# A nanobody against elongation factor 1-beta

The starting design was a 121-residue nanobody with no settled position on its target, elongation factor 1-beta. All structures and binding outcomes here were predicted by computation rather than measured.

Target sequence: MIVSKLLAVIKILPEDDSVSLDKLKDDLKAALPKGEKDLYVHKFQEEEIAFGLKALKVFVIMPGDYSGGTQPVEDAFAAVKGVGQVDVEIVQTLPG

Starting nanobody: QVQLVESGGGLVQAGGSLRLSCAASGFFYGILSMRWYRQAPGKEREWVAAITSGGGSTYYADSVKGRFTISRDNAKNTVYLQMNSLKPEDTAVYYCNVLAAVTPNIYKAYWGQGTQVTVSA

Backbone model:
């Protein structure tokens, strides 16, 4: 059985409570490395981490053999304005 | 249960070197990647370096490229961070992080408790 894709669940903590999550979603999609068709944001989930504070879970699909694994995606997300922390929570292998 | 123990931190003068170690234990499946992060007082935790299990590919934050080298010893499940040409701005608690398999197809992130690195002028 060949692993052809990964699903990475990446938690993004906004820099502070003034950051628009809707704008952040758009900026995160735009920040992904270009040129790889199997590298894209599958979906977002908002997660309340404290009263009035939300984190953003980003579900990223990527090739199973993507150079650097999740690291290029983590690096790209960390550079987005308004991002405080980038934590990979789970990576799941997907059949091709 | 997965445990990570960092060591090798300490006080060093600017221009000096330190080698950090992180020993991983308590897992039964593979490790996808091993990484180093750091956090200075009053600042956000930031990524420093990563090494992947598959090809041994290494990655570095721009601020440490050319000065830090990540490596691993597969037999000991240990990752190292060789830090050369240290600067006062490298002062931080350094944390090991691994993506370790909890099932054959699911990896979760685990964090160590950290080791202090202090670089004096």

Numbering runs sequentially along each chain, not by an antibody scheme. Every mutation was made in the nanobody, on the best design so far, called the baseline.

## The three CDR loops

The variant with R35I in CDR1 and Y59R in CDR2 was predicted to bind more weakly than the start. It exchanged a charge for a hydrocarbon and an aromatic ring for a charge. Neither design docked reliably, so contacts could not explain the difference.

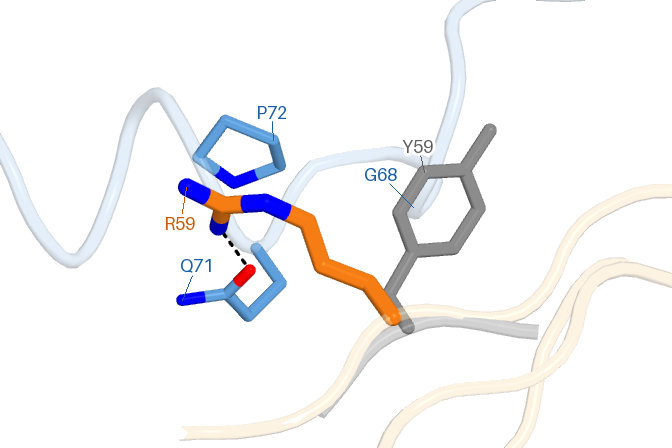
Y59R near target Gly68, Gln71 and Pro72, with the old binder laid onto the new pose (old side chain gray, new orange, target blue). The close-ups each come from a single predicted structure, whose polar contacts are dashed; the description keeps to bonds found in a majority of the models.

For predicted binding, L32F in CDR1 with K108Y in CDR3 was beneficial, and became the baseline. A defined pose emerged, with Phe32 against the target's Leu6, Gly69, Thr70 and Val91, and Tyr108 against its Ile90. Aromatic rings plausibly suited these largely nonpolar surfaces, though the pairing left their separate contributions unknown.

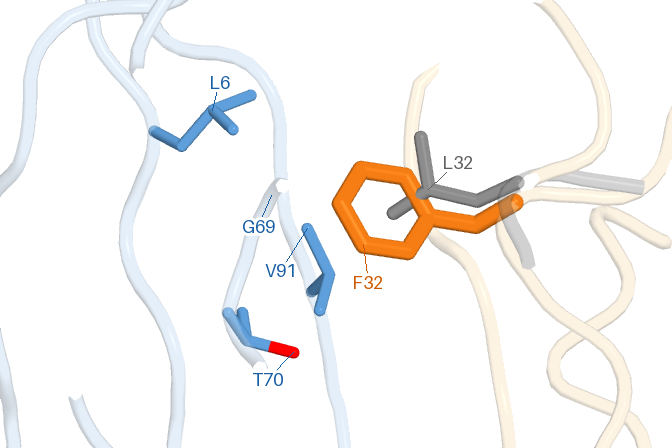
L32F beside target Leu6, Gly69, Thr70 and Val91.

The R35V and Y59R variant showed far poorer modelled binding. Arg35 had hydrogen-bonded to target Thr70 and formed a salt bridge with Glu74, while Tyr59 had rested on target Gly68 and Gln71. The pose was lost, and either substitution could have been responsible.

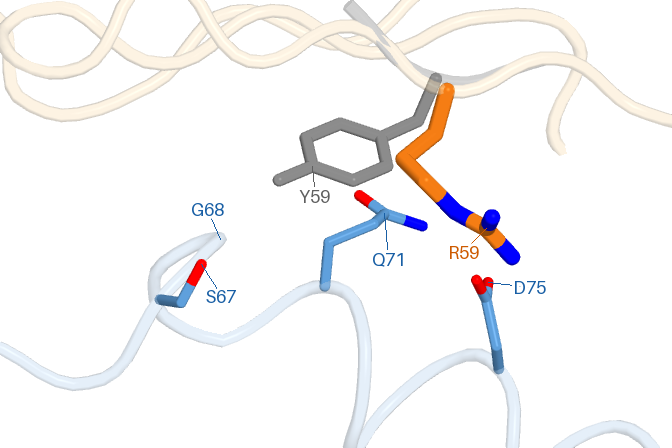
Y59R laid onto the earlier pose, near target Ser67, Gly68, Gln71 and Asp75.

Y107L, in CDR3, greatly weakened predicted affinity. Tyr107 had packed against Val91 on a target strand and shared a backbone-to-backbone hydrogen bond with it. Leucine could in principle keep that bond, yet no reliable pose remained, suggesting that the ring helped hold the loop there.

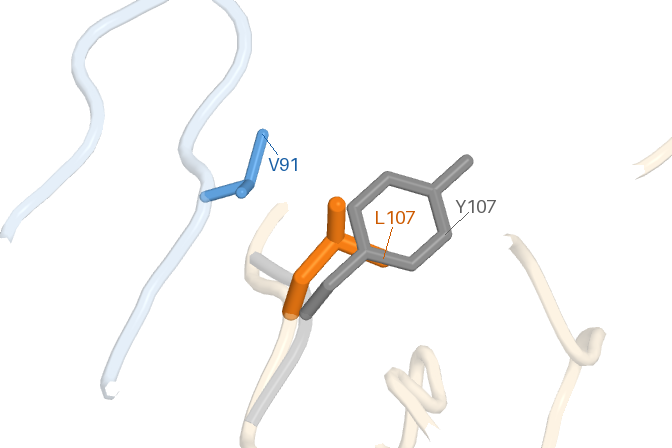
Y107L laid onto the earlier pose, beside target Val91.

Next came Y107I, which was expected to worsen binding sharply. Isoleucine generally suits strands, but the pose and its pairing with target Val91 disappeared again. Hydrophobicity alone seemed insufficient at this position.

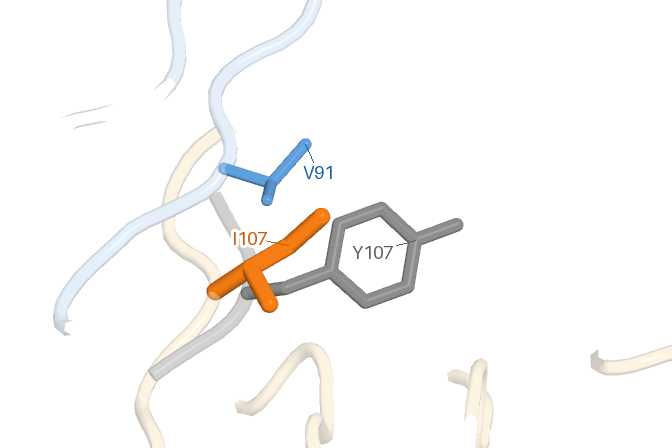
Y107I laid onto the earlier pose, beside target Val91.

With F32N, computed affinity fell far below the baseline. A small polar amide replaced the ring that had lain against target Leu6, Gly69, Thr70 and Val91, and the nanobody no longer docked convincingly. That patch appeared to need nonpolar bulk.

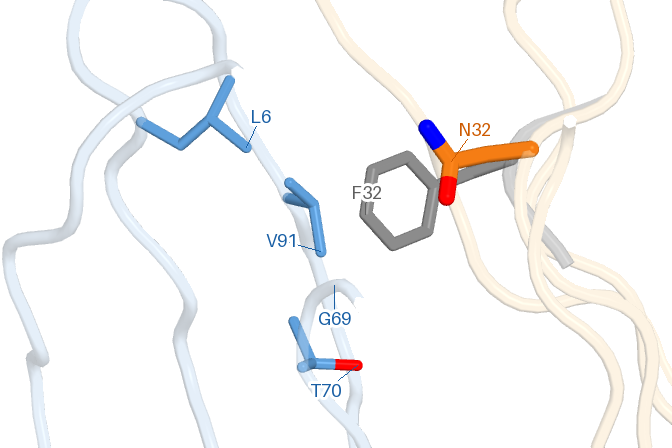
F32N with target Leu6, Gly69, Thr70 and Val91.

Against the baseline, R35I alone was predicted to bind much more weakly. Isoleucine could replace neither the hydrogen bond to target Thr70 nor the salt bridge to Glu74, and the pose dissolved. A positive charge facing this helix was probably important.

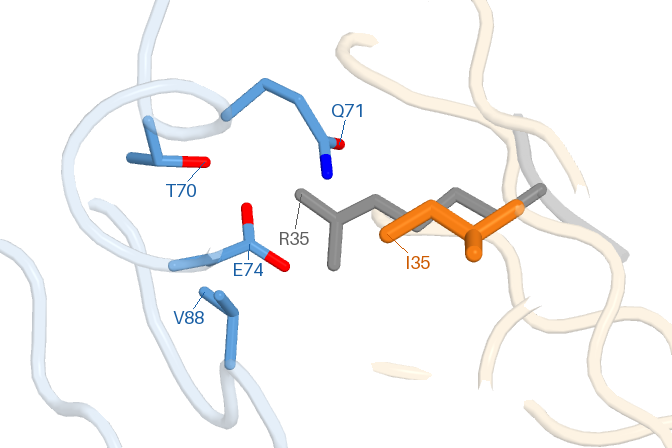
R35I laid onto the earlier pose, near target Thr70, Gln71, Glu74 and Val88.

T52R in CDR2 with L99W in CDR3 was strongly detrimental to modelled binding. Thr52 had only grazed target Gly68, and Leu99 had packed against target Val88. No dependable pose survived, perhaps because one or both larger side chains crowded the interface.

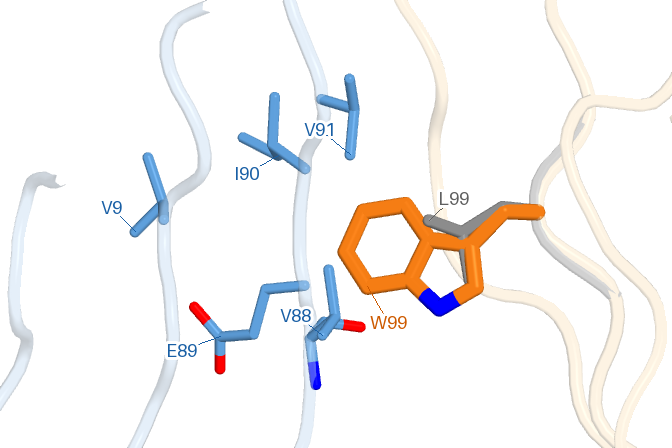
L99W laid onto the earlier pose, near target Val9, Val88, Glu89, Ile90 and Val91.

## CDR3 residue 109 and CDR1 residue 35

The A109P variant showed better predicted binding and was carried forward. Proline, which lacks an amide hydrogen, kept alanine's packing against target Glu89 but lost the backbone hydrogen bond to it. Elsewhere, Arg35 gained a hydrogen bond to target Gln71, and Tyr59 reached target Pro72. A stiffer CDR3 may have seated the whole nanobody better.

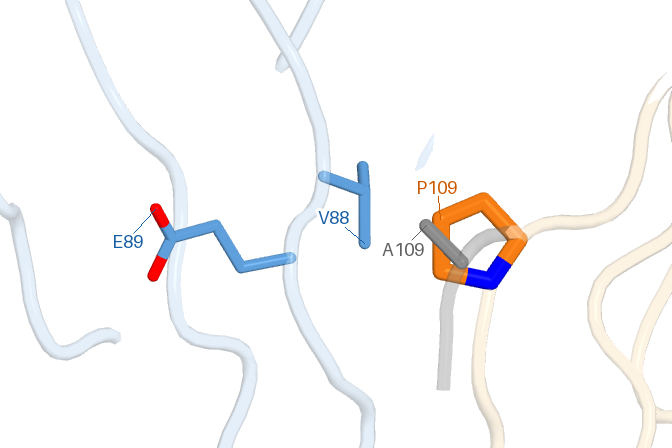
A109P beside target Val88 and Glu89.

R35K improved computed affinity and entered the baseline. Lysine preserved arginine's hydrogen bond to target Gln71 and salt bridge with Glu74, while Leu99 gained contact with target Val91. The slimmer side chain may have allowed a closer fit while supplying the charge that valine and isoleucine lacked.

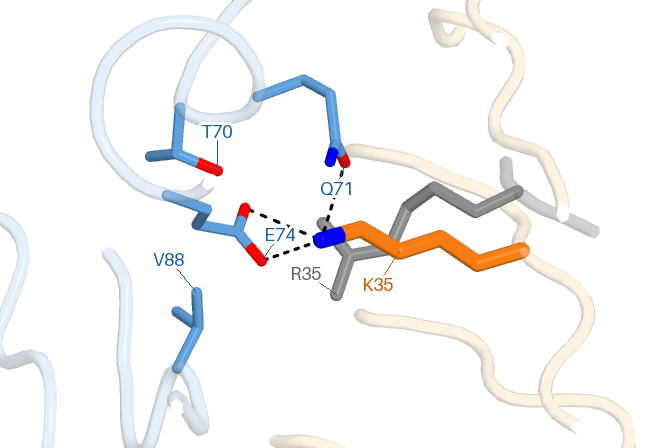
R35K near target Thr70, Gln71, Glu74 and Val88.

## CDR2 and CDR3 along the target's loop and strand

The next design combined G55D in CDR2 with the reversion Y108K, was expected to bind better, and became the baseline. Gly55 had made no lasting contact, whereas Asp55 hydrogen-bonded to Ser67 in a target loop. Lys108 packed on target Ile90 as tyrosine had, so that contact did not require a ring. Framework Trp47 lost its contact with target Asp75. The new hydrogen bond was a plausible benefit, but this design did not separate the mutations.

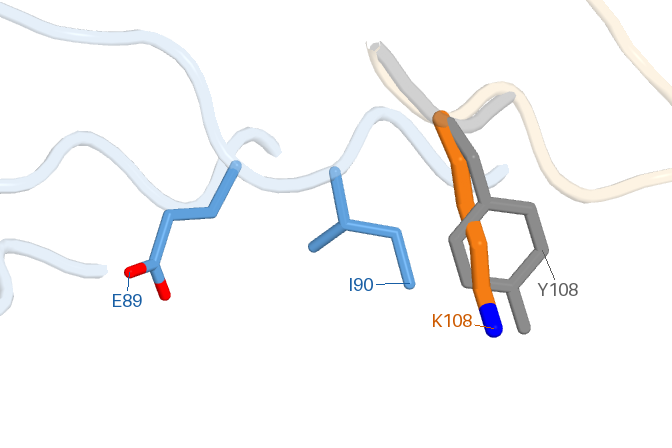
Y108K beside target Glu89 and Ile90.

With G54R, predicted affinity stayed about level, and the baseline was kept. Where glycine had no consistent partner, arginine lay against target Asp65 and hydrogen-bonded to its backbone. The cost of immobilizing a long, flexible side chain may have offset those contacts.

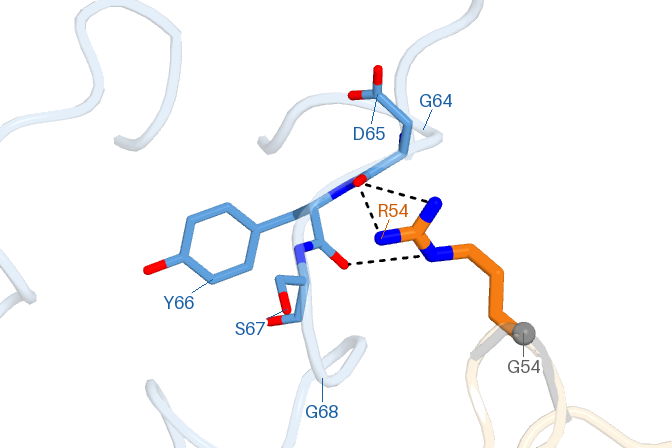
G54R near target Gly64, Asp65, Tyr66, Ser67 and Gly68.

The Y107W variant and the baseline were modelled as binding about equally, so tyrosine stayed. Tryptophan retained the backbone bond and packing with target Val91 and extended to Gln92 and Thr93. However, Asn105 lost a hydrogen bond to target Thr93, and Ile106 lost its packing on Gln92. Gains and losses apparently cancelled, with either aromatic residue serving where leucine and isoleucine had not.

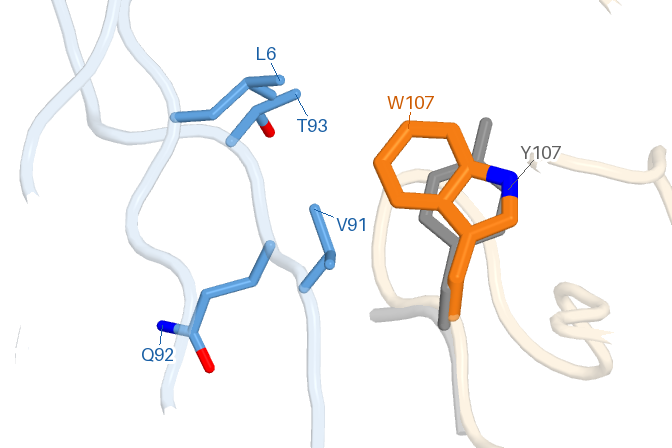
Y107W near target Leu6, Val91, Gln92 and Thr93.

For predicted binding, I106F was detrimental. Phenylalanine kept isoleucine's contact with target Gln92 and added Ile90, so the contacts did not explain the decline. Isoleucine's branched shape may have better suited this extended stretch of CDR3.

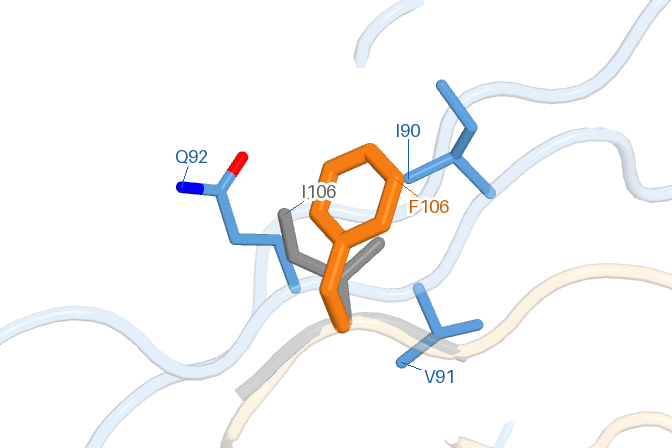
I106F beside target Ile90, Val91 and Gln92.

The L99F variant showed much poorer computed binding. Phenylalanine touched target Val88 and Val91 just as leucine had, but Pro109 came away from target Glu89. The ring may have wedged CDR3 off the strand, a reading consistent with the earlier design containing Trp99.

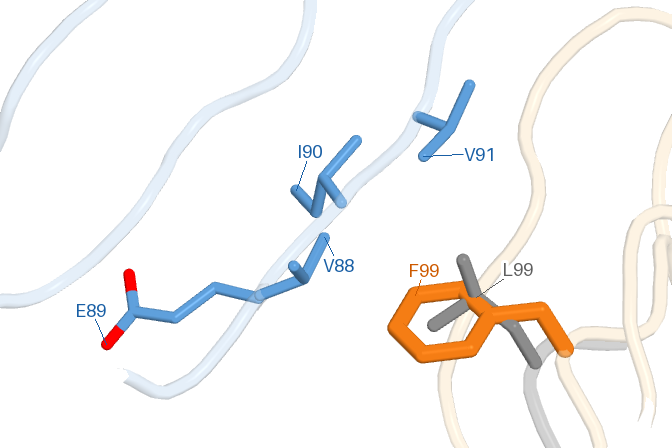
L99F near target Val88, Glu89, Ile90 and Val91.

## CDR2 at the target's loop and helix

T52H raised predicted affinity and was adopted. Threonine had by now packed against target Gly68; histidine covered Gly68 and Gly69 and hydrogen-bonded to the Gly69 backbone. Asp55 also gained a bond to the target's Gly68 backbone. Glycines leave the main chain accessible, which probably suited a compact polar ring. Arginine had been tried here only alongside L99W, so its own effect remained unknown.

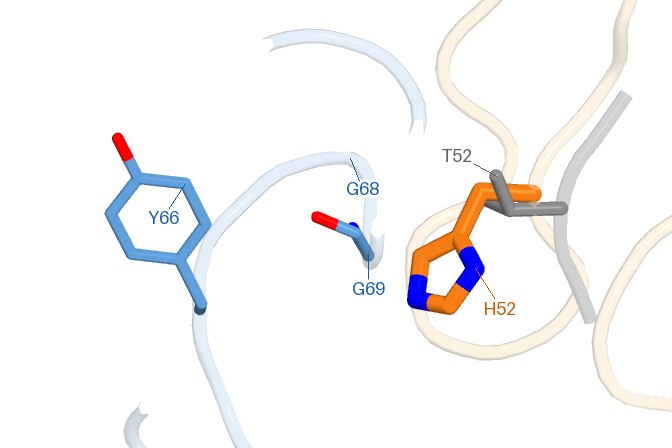
T52H beside target Tyr66, Gly68 and Gly69.

A50N together with D55S was expected to worsen binding greatly. Asn50 kept alanine's packing on target Gln71 and added a hydrogen bond to it, but Ser55 merely brushed target Gly68, losing aspartate's bonds to Ser67 and the Gly68 backbone. His52 also lost its bond to target Gly69, and framework Glu44 its bond to target Gln85. Serine may have been too short, although crowding by Asn50 could not be excluded.

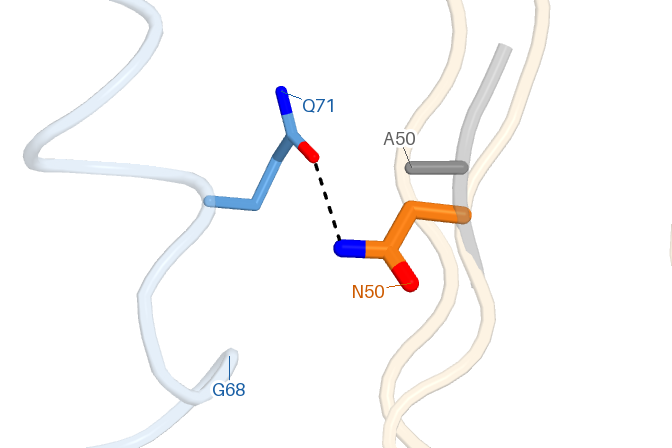
A50N beside target Gly68 and Gln71.

With D55N alone, modelled affinity diminished relative to the baseline. Despite its similar size, asparagine only skimmed target Ser67 and did not keep the bonds to Ser67 and Gly68. The bonds from His52 to target Gly69 and from Glu44 to target Gln85 disappeared again. This suggested that the carboxylate, a stronger hydrogen-bond acceptor than an amide, steadied CDR2 against the loop.

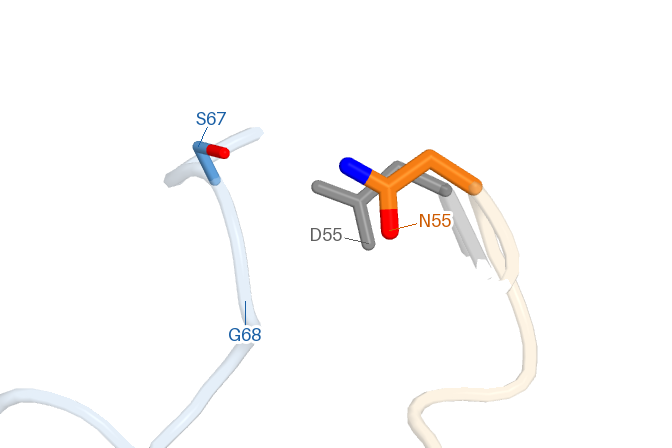
D55N beside target Ser67 and Gly68.

## The assembled interface

The best design was the baseline established by T52H. It carried L32F, R35K, T52H, G55D and A109P, with the original lysine restored at 108. It had a confidently modelled interface and was predicted to bind far better than the start.

Final nanobody: QVQLVESGGGLVQAGGSLRLSCAASGFFYGIFSMKWYRQAPGKEREWVAAIHSGDGSTYYADSVKGRFTISRDNAKNTVYLQMNSLKPEDTAVYYCNVLAAVTPNIYKPYWGQGTQVTVSA

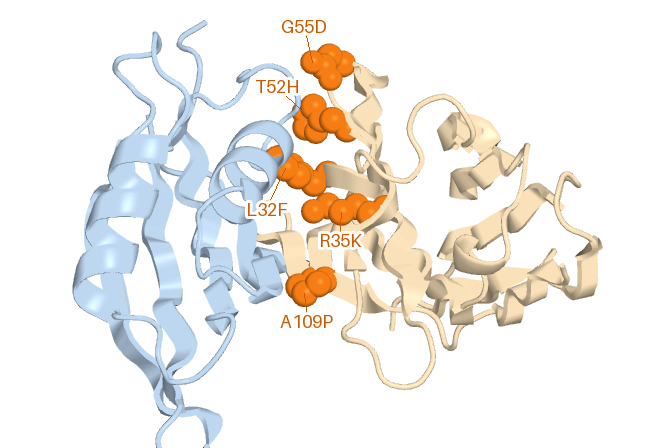
The final complex, with the target pale blue, the nanobody pale orange and side chains that differ from the start as orange spheres.

## What the target wanted from a binder

Along the target's strand, the predictions favored an aromatic residue at nanobody position 107 against Val91, leucine at 99 against Val88 and Val91, isoleucine at 106 and proline at 109. Backbone pairing from Asn105 and Tyr107 to the target's Thr93 and Val91 completed this edge.

At the target's loop and helix, they favored phenylalanine at 32 on the patch around Leu6 and Val91, and a positive charge at 35, preferably lysine, facing Glu74. Histidine at 52 and aspartate at 55 suited the loop from Ser67 to Gly69.

Nanobody Ala50 and Tyr59 also packed on target Gln71, but were never changed alone. The framework was never varied: in the final model Glu44 bonded to target Gln85, Arg45 paired with Asp87, and Trp47 lay against Gln71 and Asp75.

The predictions disfavored a small polar residue at 32, hydrophobic replacements at 35, aliphatic residues at 107, phenylalanine at 99 or 106, and loss of the carboxylate at 55. Extra contacts alone, as at 54 and 106, did not improve predicted binding.